The target is a non-specific protein-tyrosine kinase from Bacillota.

Target sequence: MKREHIITVNEPESYISESYKILRSILSHFNTSEGKRIIMFASAHDDDDKTAVITNLSVSLAQSDMKVLLVEGDFRHPKLYDLFEVPRMPGLTNMIFEKKQLKECVHDIVAIKGLSVLTAGTSPVANLELFARPEFIMLMEEMKTMYDLVLIDVPPIMKYSDGTVLSKSVDGVILVAALDESHKDHLVKTREMLAVVHAKLLGVVVTKSKIKKKDKKY

Starting binder sequence: KKTKWKEITLNYKKGKITKKVKDVEEEDENEFIDESLDEFNKEFDDDDDDDDDDDEYMIKILMKEEEEE

Structure prediction before any mutation:
């Protein structure tokens, strides 16, 4: 695990880590009060801080004694396997196409009790409709039996249809953006695209920072 | 008819932490989100009063509190 890139691990008492604890308490409330277990995190673009948000939130949730599965559903540009220093495969694609069992593909994060990662696996070009497959629906039902919360990362909404397809099958969606002038309009457009398919939007998380790039952390 | 939101803004600048929490009821989600993002952008940019630029970080969390029937 690349500790220096994960602020909730490296600086657990920092201001930024406190913000994730607040988001954690809200999401835990949805889980305990409304039974929401599978939450998709989406962004308009690759550079919208989604990886940092989902990573640090999953760490913070696990630190509060939840059993959390973090799913690398961004099989087009996978980043989580590298961040957590776990094998890229077998992963999600191998479960769907090679009948691997969930427990064979999940990586428990030794340093963070309660956190597990399911990596993207291999991503053959021919499987661009991964989230539409019945095998994936069955997998999500299995995940619900084994974890308190499942957080799913997806490819950017404005570039690929994957997240829009998955959004119809999850319990809720959280939109993430690193906000600047151009990204605001794209966030609104992404929300509109998800509304067309009746995605259950739970919330929006936006960030903005004036911090030296070498000091910016996940 | 109205959707309840919890709006949380955290701002770190000049070694100070400011937290604002608002409970909001809105009829039009798109208008609420758009106005909240405009406010967020304005607050960050308005912070140019003292010439010295310390590290600054803002996060805004807009979360629905109640499930629709």
């Amino acid at each position: 695990m690349k500790r220096e890139h994960i602020i909730t691990v490296n600086e657990p008492e920092s201001y930024i880590s406190e913000s994730y604890k607040i988001l954690r308490s809200i999401l835990s409330h949805f889980n305990t009060s409304e039974g929401k277990r599978i939450i998709m995190f989406a962004s308009a673009h690759d550079d919208d801080d989604k990886t940092a948000v989902i990573t640090n939130l999953s760490v913070s949730l696990a630190q509060s004694d939840m059993k959390v599965l973090l799913v690398e559903g961004d099989f087009r540009h996978p980043k989580l396997y590298d961040l957590f220093e776990v094998p890229r495969m077998p992963g999600l694609t191998n479960m769907i196409f090679e009948k691997k069992q969930l427990k064979e593909c999940v990586h428990d994060i030794v340093a963070i009790k309660g956190l597990s990662v399911l990596t993207a696996g291999t991503s053959p070009v021919a499987n661009l409709e991964l989230f539409a497959r019945p095998e994936f629906i069955m997998l999500m039902e299995e995940m619900k039996t084994m974890y308190d919360l499942v957080l799913i990362d997806v490819p950017p909404i404005m570039k690929y249809s994957d997240g829009t397809v998955l959004s119809k099958s999850v319990d809720g969606v959280i939109l993430v953006a690193a906000l600047d002038e151009s990204h605001k309009d794209h966030l609104v457009k992404t929300r509109e695209m998800l509304a067309v398919v009746h995605a259950k939007l739970l919330g929006v998380v936006v960030t903005k920072s004036k911090i030296k790039k070498k000091d910016k952390k996940y | 008819k109205k959707t309840k939101w919890k709006e949380i803004t955290l701002n770190y600048k000049k070694g100070k932490i400011t937290k604002k929490v608002k409970d909001v009821e809105e009829e039009d989600e798109n208008e609420f989100i758009d106005e909240s993002l405009d406010e967020f952008n304005k607050e960050f940019d308005d912070d140019d009063d003292d010439d010295d630029d310390d590290d600054e970080y803002m996060i805004k969390i807009l979360m629905k509190e109640e499930e629709e029937e």

All structures here, and all verdicts on whether a mutation strengthens, weakens or maintains binding, are computed rather than measured.

The first variant applies E29->R, L37->D and E65->D to the starting design, our initial template. In the binder's helix, E29 forms a salt bridge with target R191 and L37 rests against target L179, K184 and V206; binder E65 has no lasting contact. In silico, affinity declines sharply. R29 loses the bridge, while D37 touches target L187 and pairs with K208. Putting a charge on a largely hydrophobic patch probably costs more than that pairing returns, though the mutations are not separated.

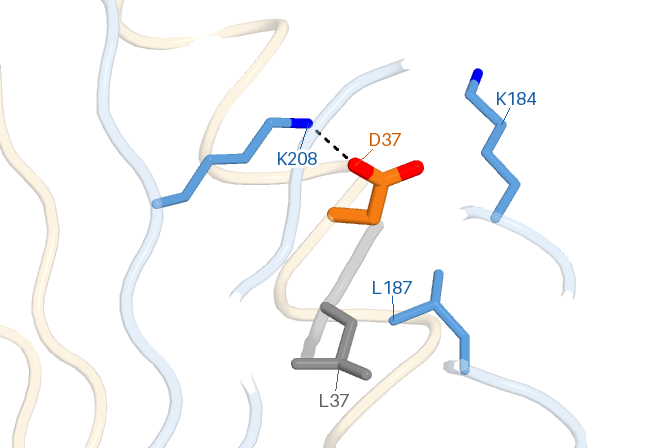
L37->D beside target K184, L187 and K208, with the old binder laid onto the new pose (old side chain gray, new orange, target residues blue). Only one of the repeated predictions is pictured each time, with dashes for its possible hydrogen bonds; the description keeps to bonds found in a majority of the models.

Next come D55->L, at a loop residue touching target I211, and M58->F, in the binder's third strand, whose backbone hydrogen-bonds to target K208. With these, the binder is expected to bind less tightly than the template. L55 touches target I16 instead, and F58 keeps the backbone bond without adding packing. The contacts do not clearly explain the decline.

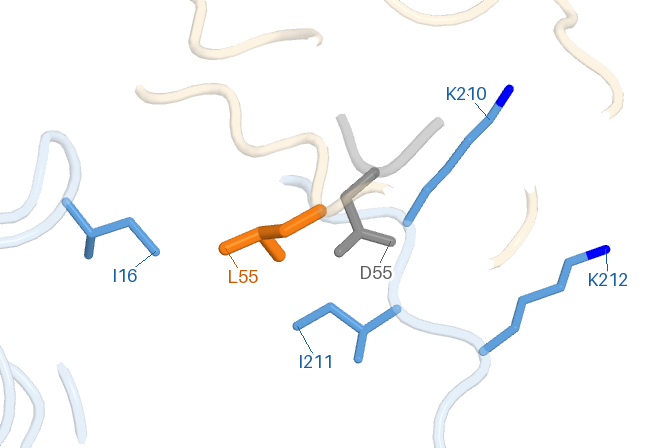
D55->L with target I16, K210, I211 and K212.

E56->M changes a third-strand residue that pairs with the backbone of target K210. The sequence containing it is predicted to bind more tightly, and becomes the template. The backbone bond persists, while binder Y57 gains contact with target S209 and binder I59 loses target V205. Methionine may suit the strand better, but it makes no new contact that would explain the gain.

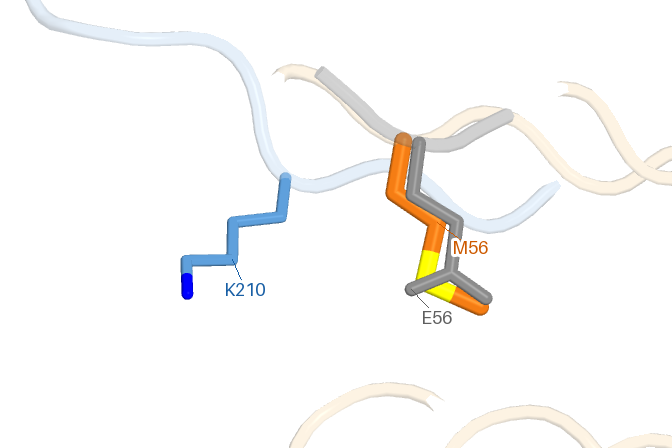
E56->M beside target K210.

Further along that strand, M63->F replaces a methionine nestled among target I26, F30, I174, L202 and G203. Computed affinity is on par with the template, which keeps M63. Phenylalanine touches only I26 and F30 of this group, so its broad ring may compensate for the reach of the flexible methionine.

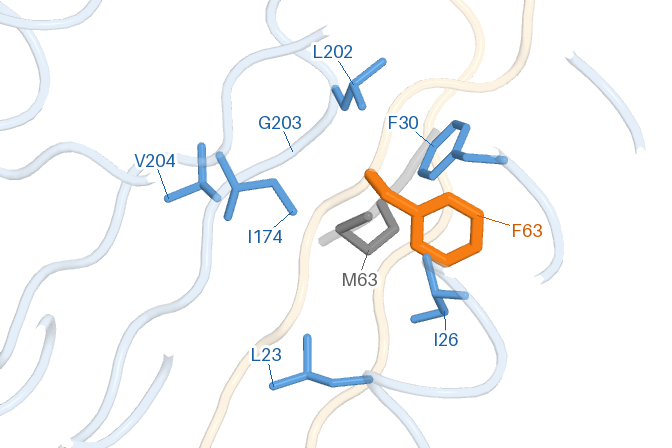
M63->F among target I26, F30, I174, L202 and G203.

M58->Q and K60->R alter strand residues that bond to the backbones of target K208 and V206, with K60 also lying against V206. The binder is now expected to bind far less tightly. Both backbone bonds survive, but R60 lacks the packing. So small a change leaves the size of the drop unexplained.

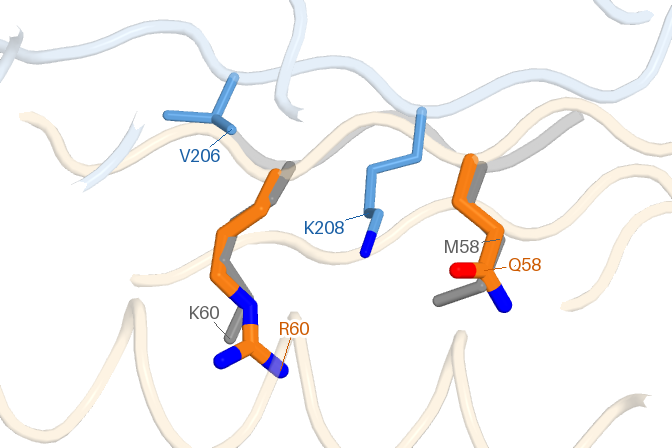
K60->R and M58->Q with target V206 and K208.

Y12->L changes a first-strand residue touching target Y15, and N30->V a helix residue that hydrogen-bonds to target R191. The sequence containing both is predicted to bind much more loosely. It cannot be placed reliably on the target, so its contacts are unknown. One possible cause is that valine's side chain cannot form the hydrogen bond.

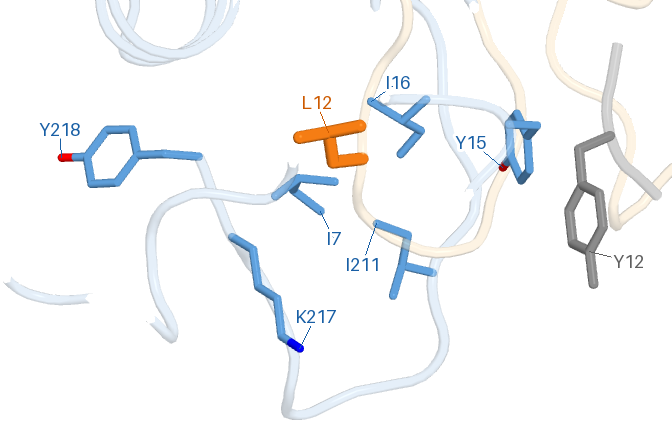
Y12->L laid onto the template's pose, near target Y15, I16 and I211.

Another variant combines L37->I, K64->P and E67->R. Binder L37 covers target L179, K184, L187 and V206, binder K64 pairs with the backbone of target L202, and loop residue E67 has no stable partner. In silico, affinity falls far below the template's, and no dependable binding mode emerges. Proline is a plausible culprit, since it lacks a backbone NH and fits poorly in a paired strand.

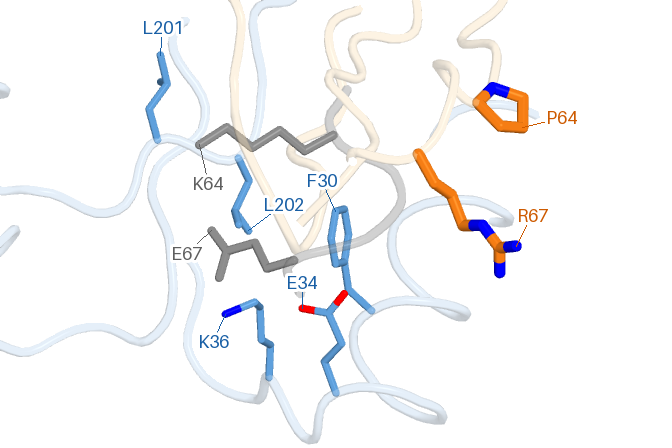
K64->P and E67->R laid onto the template's pose, near target F30, E34, L201 and L202.

K19->Y, L62->E and K64->E follow. K19, in the binder's second strand, grazes target I22; L62 and K64 both pack against and backbone-bond to the target, at V204 and L202 respectively. With these mutations, the binder is expected to bind much less tightly. Its position is uncertain, but two new carboxylates probably sit badly along a hydrophobic stretch of the target.

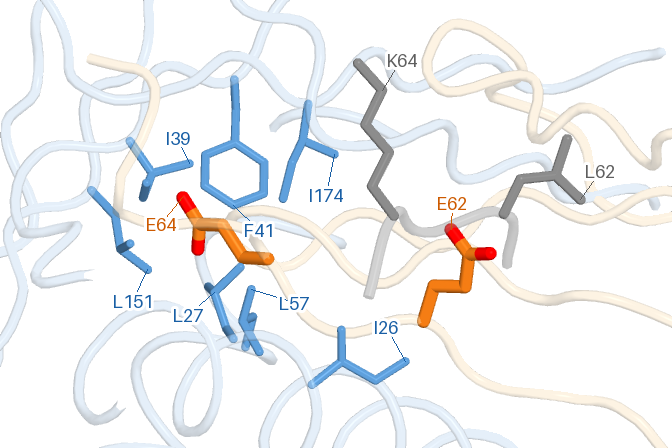
L62->E and K64->E laid onto the template's pose, with target residues including I26, L27 and I174.

D48->E lengthens a loop residue that forms a salt bridge with target K210. This sequence is predicted to bind with about unchanged tightness, and is not adopted. E48 only brushes the lysine, while binder I59 regains target V205. The bridge may be worth little, as is common for charge pairs in flexible loops.

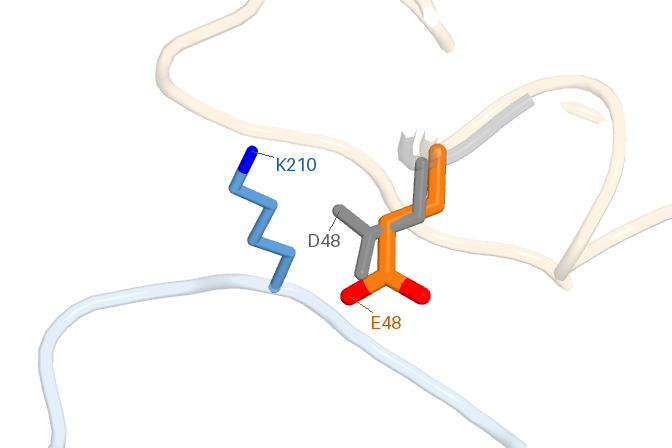
D48->E beside target K210.

Y12->I replaces the tyrosine against target Y15, and N41->L a helix residue that hydrogen-bonds to target K208. In silico, affinity improves, and this variant becomes the template. I12 touches both Y15 and I16 of the target, and L41 lies against target L179, D180 and K208. Broader nonpolar packing probably outweighs the lost hydrogen bond, since even charged residues offer carbon atoms to pack against. Neither mutation can be credited alone.

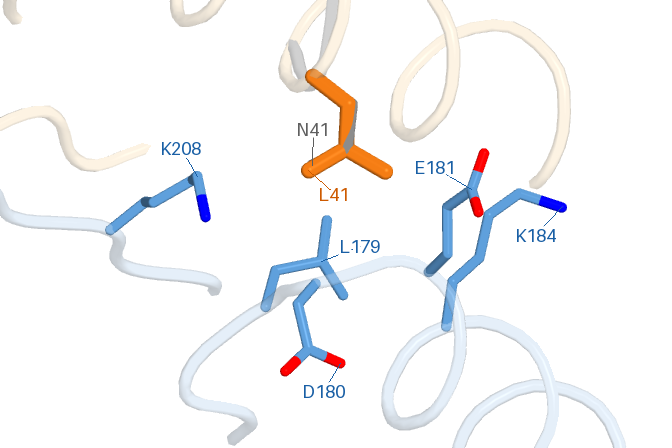
N41->L with target L179, D180, E181, K184 and K208.

The next variant carries L37->E, D48->H and E66->A. Binder L37 sits on target L179, K184 and V206, binder D48 bridges to target K210, and loop residue E66 lies near the like-charged target E34. The binder is expected to bind far less tightly, and the model finds no trustworthy placement. As with aspartate earlier, a charge at position 37 is the likeliest cause, outweighing any relief of repulsion at 66.

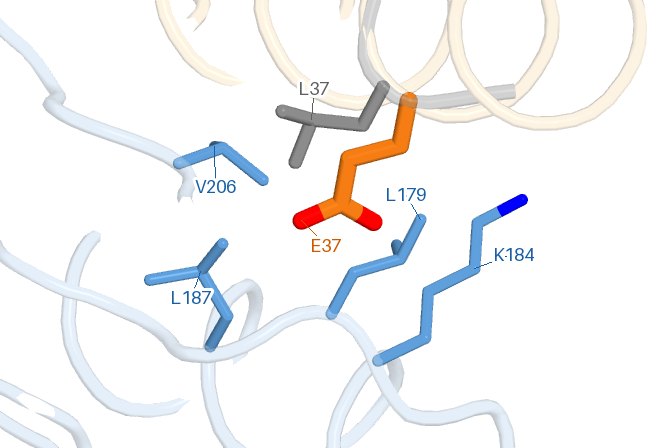
L37->E with target L179, K184, L187 and V206.

N30->S, Y57->F and I59->M are tested together. N30 hydrogen-bonds to target R191; on the third strand, Y57 touches target I16 and T207, and I59 touches target S19, V205 and T207. The resulting sequence is predicted to bind more tightly, and is carried forward as the template. F57 and M59 keep those partners, and M59 also reaches target Y20. S30 loses the hydrogen bond, but binder E29 and D34 now bridge to target R191 and K184. Methionine's longer reach and the rearranged charge pairs may both contribute.

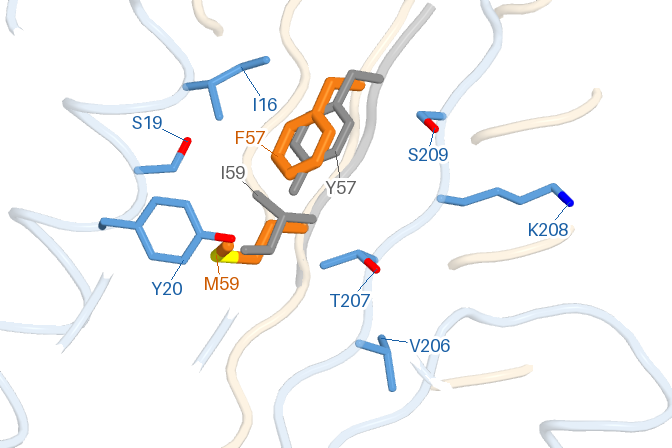
I59->M and Y57->F with target I16, S19, Y20 and T207.

L37->E is now paired with F57->L. The leucine covers target L179, K184, L187 and V206, and the phenylalanine meets target I16 and T207. Computed affinity drops steeply relative to the template, with no reliable structure for the complex. Losing the ring may matter, but every variant that replaces L37 has fared badly, which points toward the leucine.

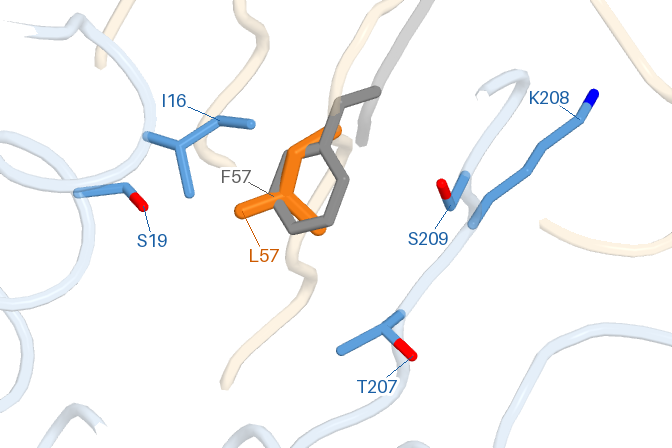
F57->L with target I16, S19 and T207.

E29->K, S30->N and D48->Q change two acids that bridge to target R191 and K210, respectively, and a serine that skims target V188, R191 and E192. With these, the binder is expected to bind much less tightly. N30 recovers its hydrogen bond to R191, but K29 and Q48 make no lasting contact. Since weakening the bridge at 48 was tolerated earlier, the positive charge placed near the target's arginine is the stronger suspect.

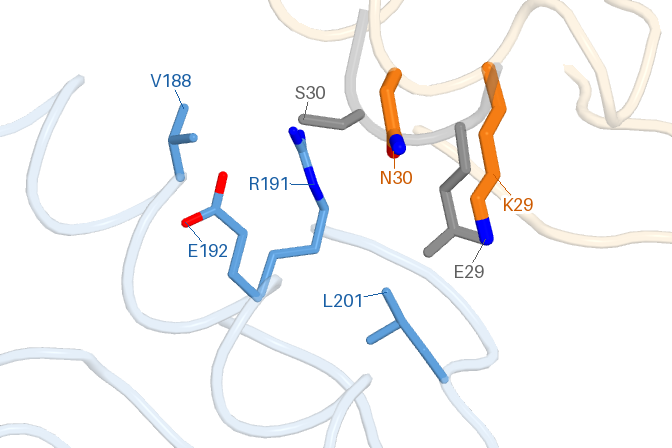
S30->N and E29->K with target V188, R191, E192 and L201.

D34->S replaces a helix aspartate paired with target K184. The sequence is predicted to bind about as tightly as the template, which stays in place. S34 makes only glancing contact with target K184 and V188. The bridge may be dispensable because binder D38 can pair with the same lysine.

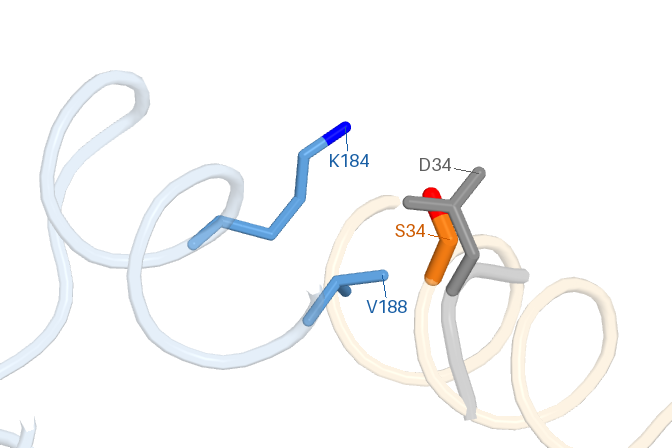
D34->S beside target K184 and V188.

S30->Q, K60->F and L62->H come next. S30 lightly touches the target helix around R191, K60 bonds to the backbone of target V206, and L62 both bonds to and rests on target V204. In silico, affinity declines greatly. Q30 remains peripheral, both backbone bonds hold and F60 adds packing on V206, but H62 no longer packs against V204. Losing that hydrophobic contact may be part of the cost.

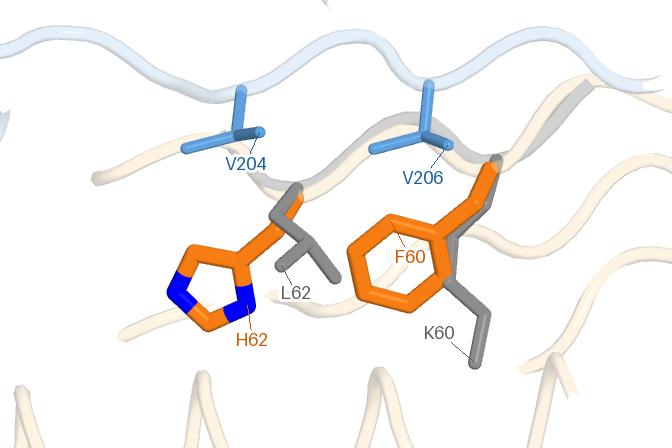
K60->F and L62->H with target V204 and V206.

D48->E, L62->A and K64->F alter, in turn, the residues that bridge to target K210, cover target V204 and pair with the backbone of target L202. The binder is expected to bind far less tightly. E48 scarcely reaches its lysine, and A62 keeps only its backbone bond. Although F64 gains target L201 and G203, the binder shifts, and its I8 and L10 leave target I22. Alanine may be too small to anchor position 62.

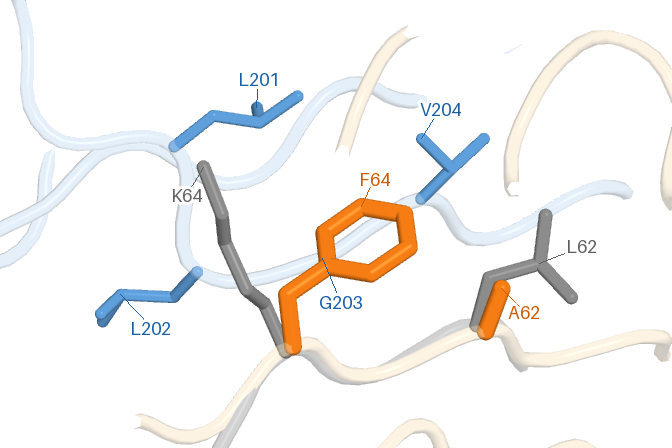
K64->F and L62->A with target L201, L202, G203 and V204.

L41->N and M59->I restore two starting residues. L41 contacts target L179, D180, E181, K184 and K208, and M59 contacts target S19, Y20, V205 and T207. This sequence is predicted to bind more loosely than the template. N41 offers only a hydrogen bond to K208, and I59 misses S19 and Y20, suggesting that the wider packing matters at one or both positions.

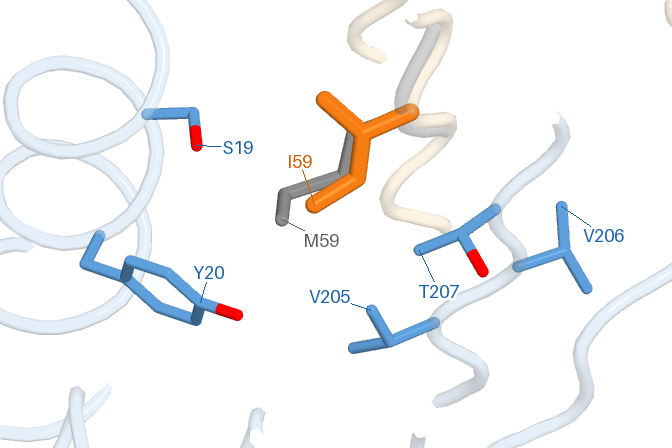
M59->I with target S19, Y20, V205, V206 and T207.

The best design overall carries Y12->I, N30->S, N41->L, E56->M, Y57->F and I59->M, and is predicted to bind far more tightly than the start.

Final binder sequence: KKTKWKEITLNIKKGKITKKVKDVEEEDESEFIDESLDEFLKEFDDDDDDDDDDDMFMMKILMKEEEEE

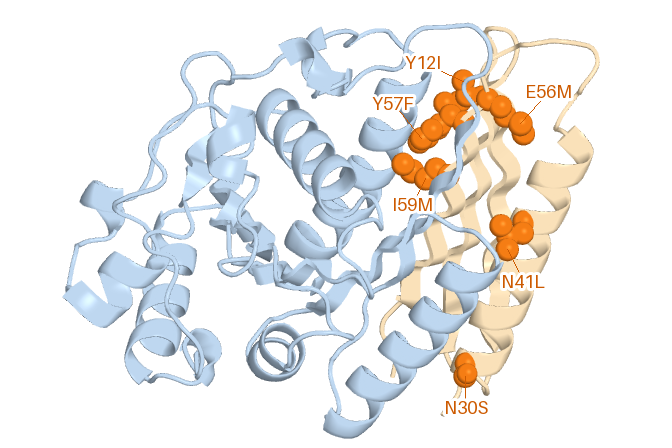
The final complex, with the target pale blue, the binder pale orange and the side chains that differ from the start as orange spheres.

Against this target, the predictions favor a binder strand whose positions 56, 58, 60, 62 and 64 pair with the target backbone from K210 to L202. Backbone bonds alone appear insufficient, as several much poorer variants retain them. The favored strand has methionine at 56, an aromatic ring at 57, a long nonpolar side chain at 59, leucine at 62, and methionine or phenylalanine at 63. Binder I8, L10, I12, I17 and I61 add hydrophobic cover for the target's helical surface from Y15 to I26.

On the binder's helix, the predictions favor leucines at 37 and 41, alongside F40 and F44, over the target surface around L179, V206 and K208. An acid at 29 suits target R191, whereas the salt bridges from binder positions 34 and 48 each seem expendable. The changes to avoid, all inferred from combined mutations, are acids at 37, small or polar residues at 62, a positive charge at 29 and proline in the pairing strand.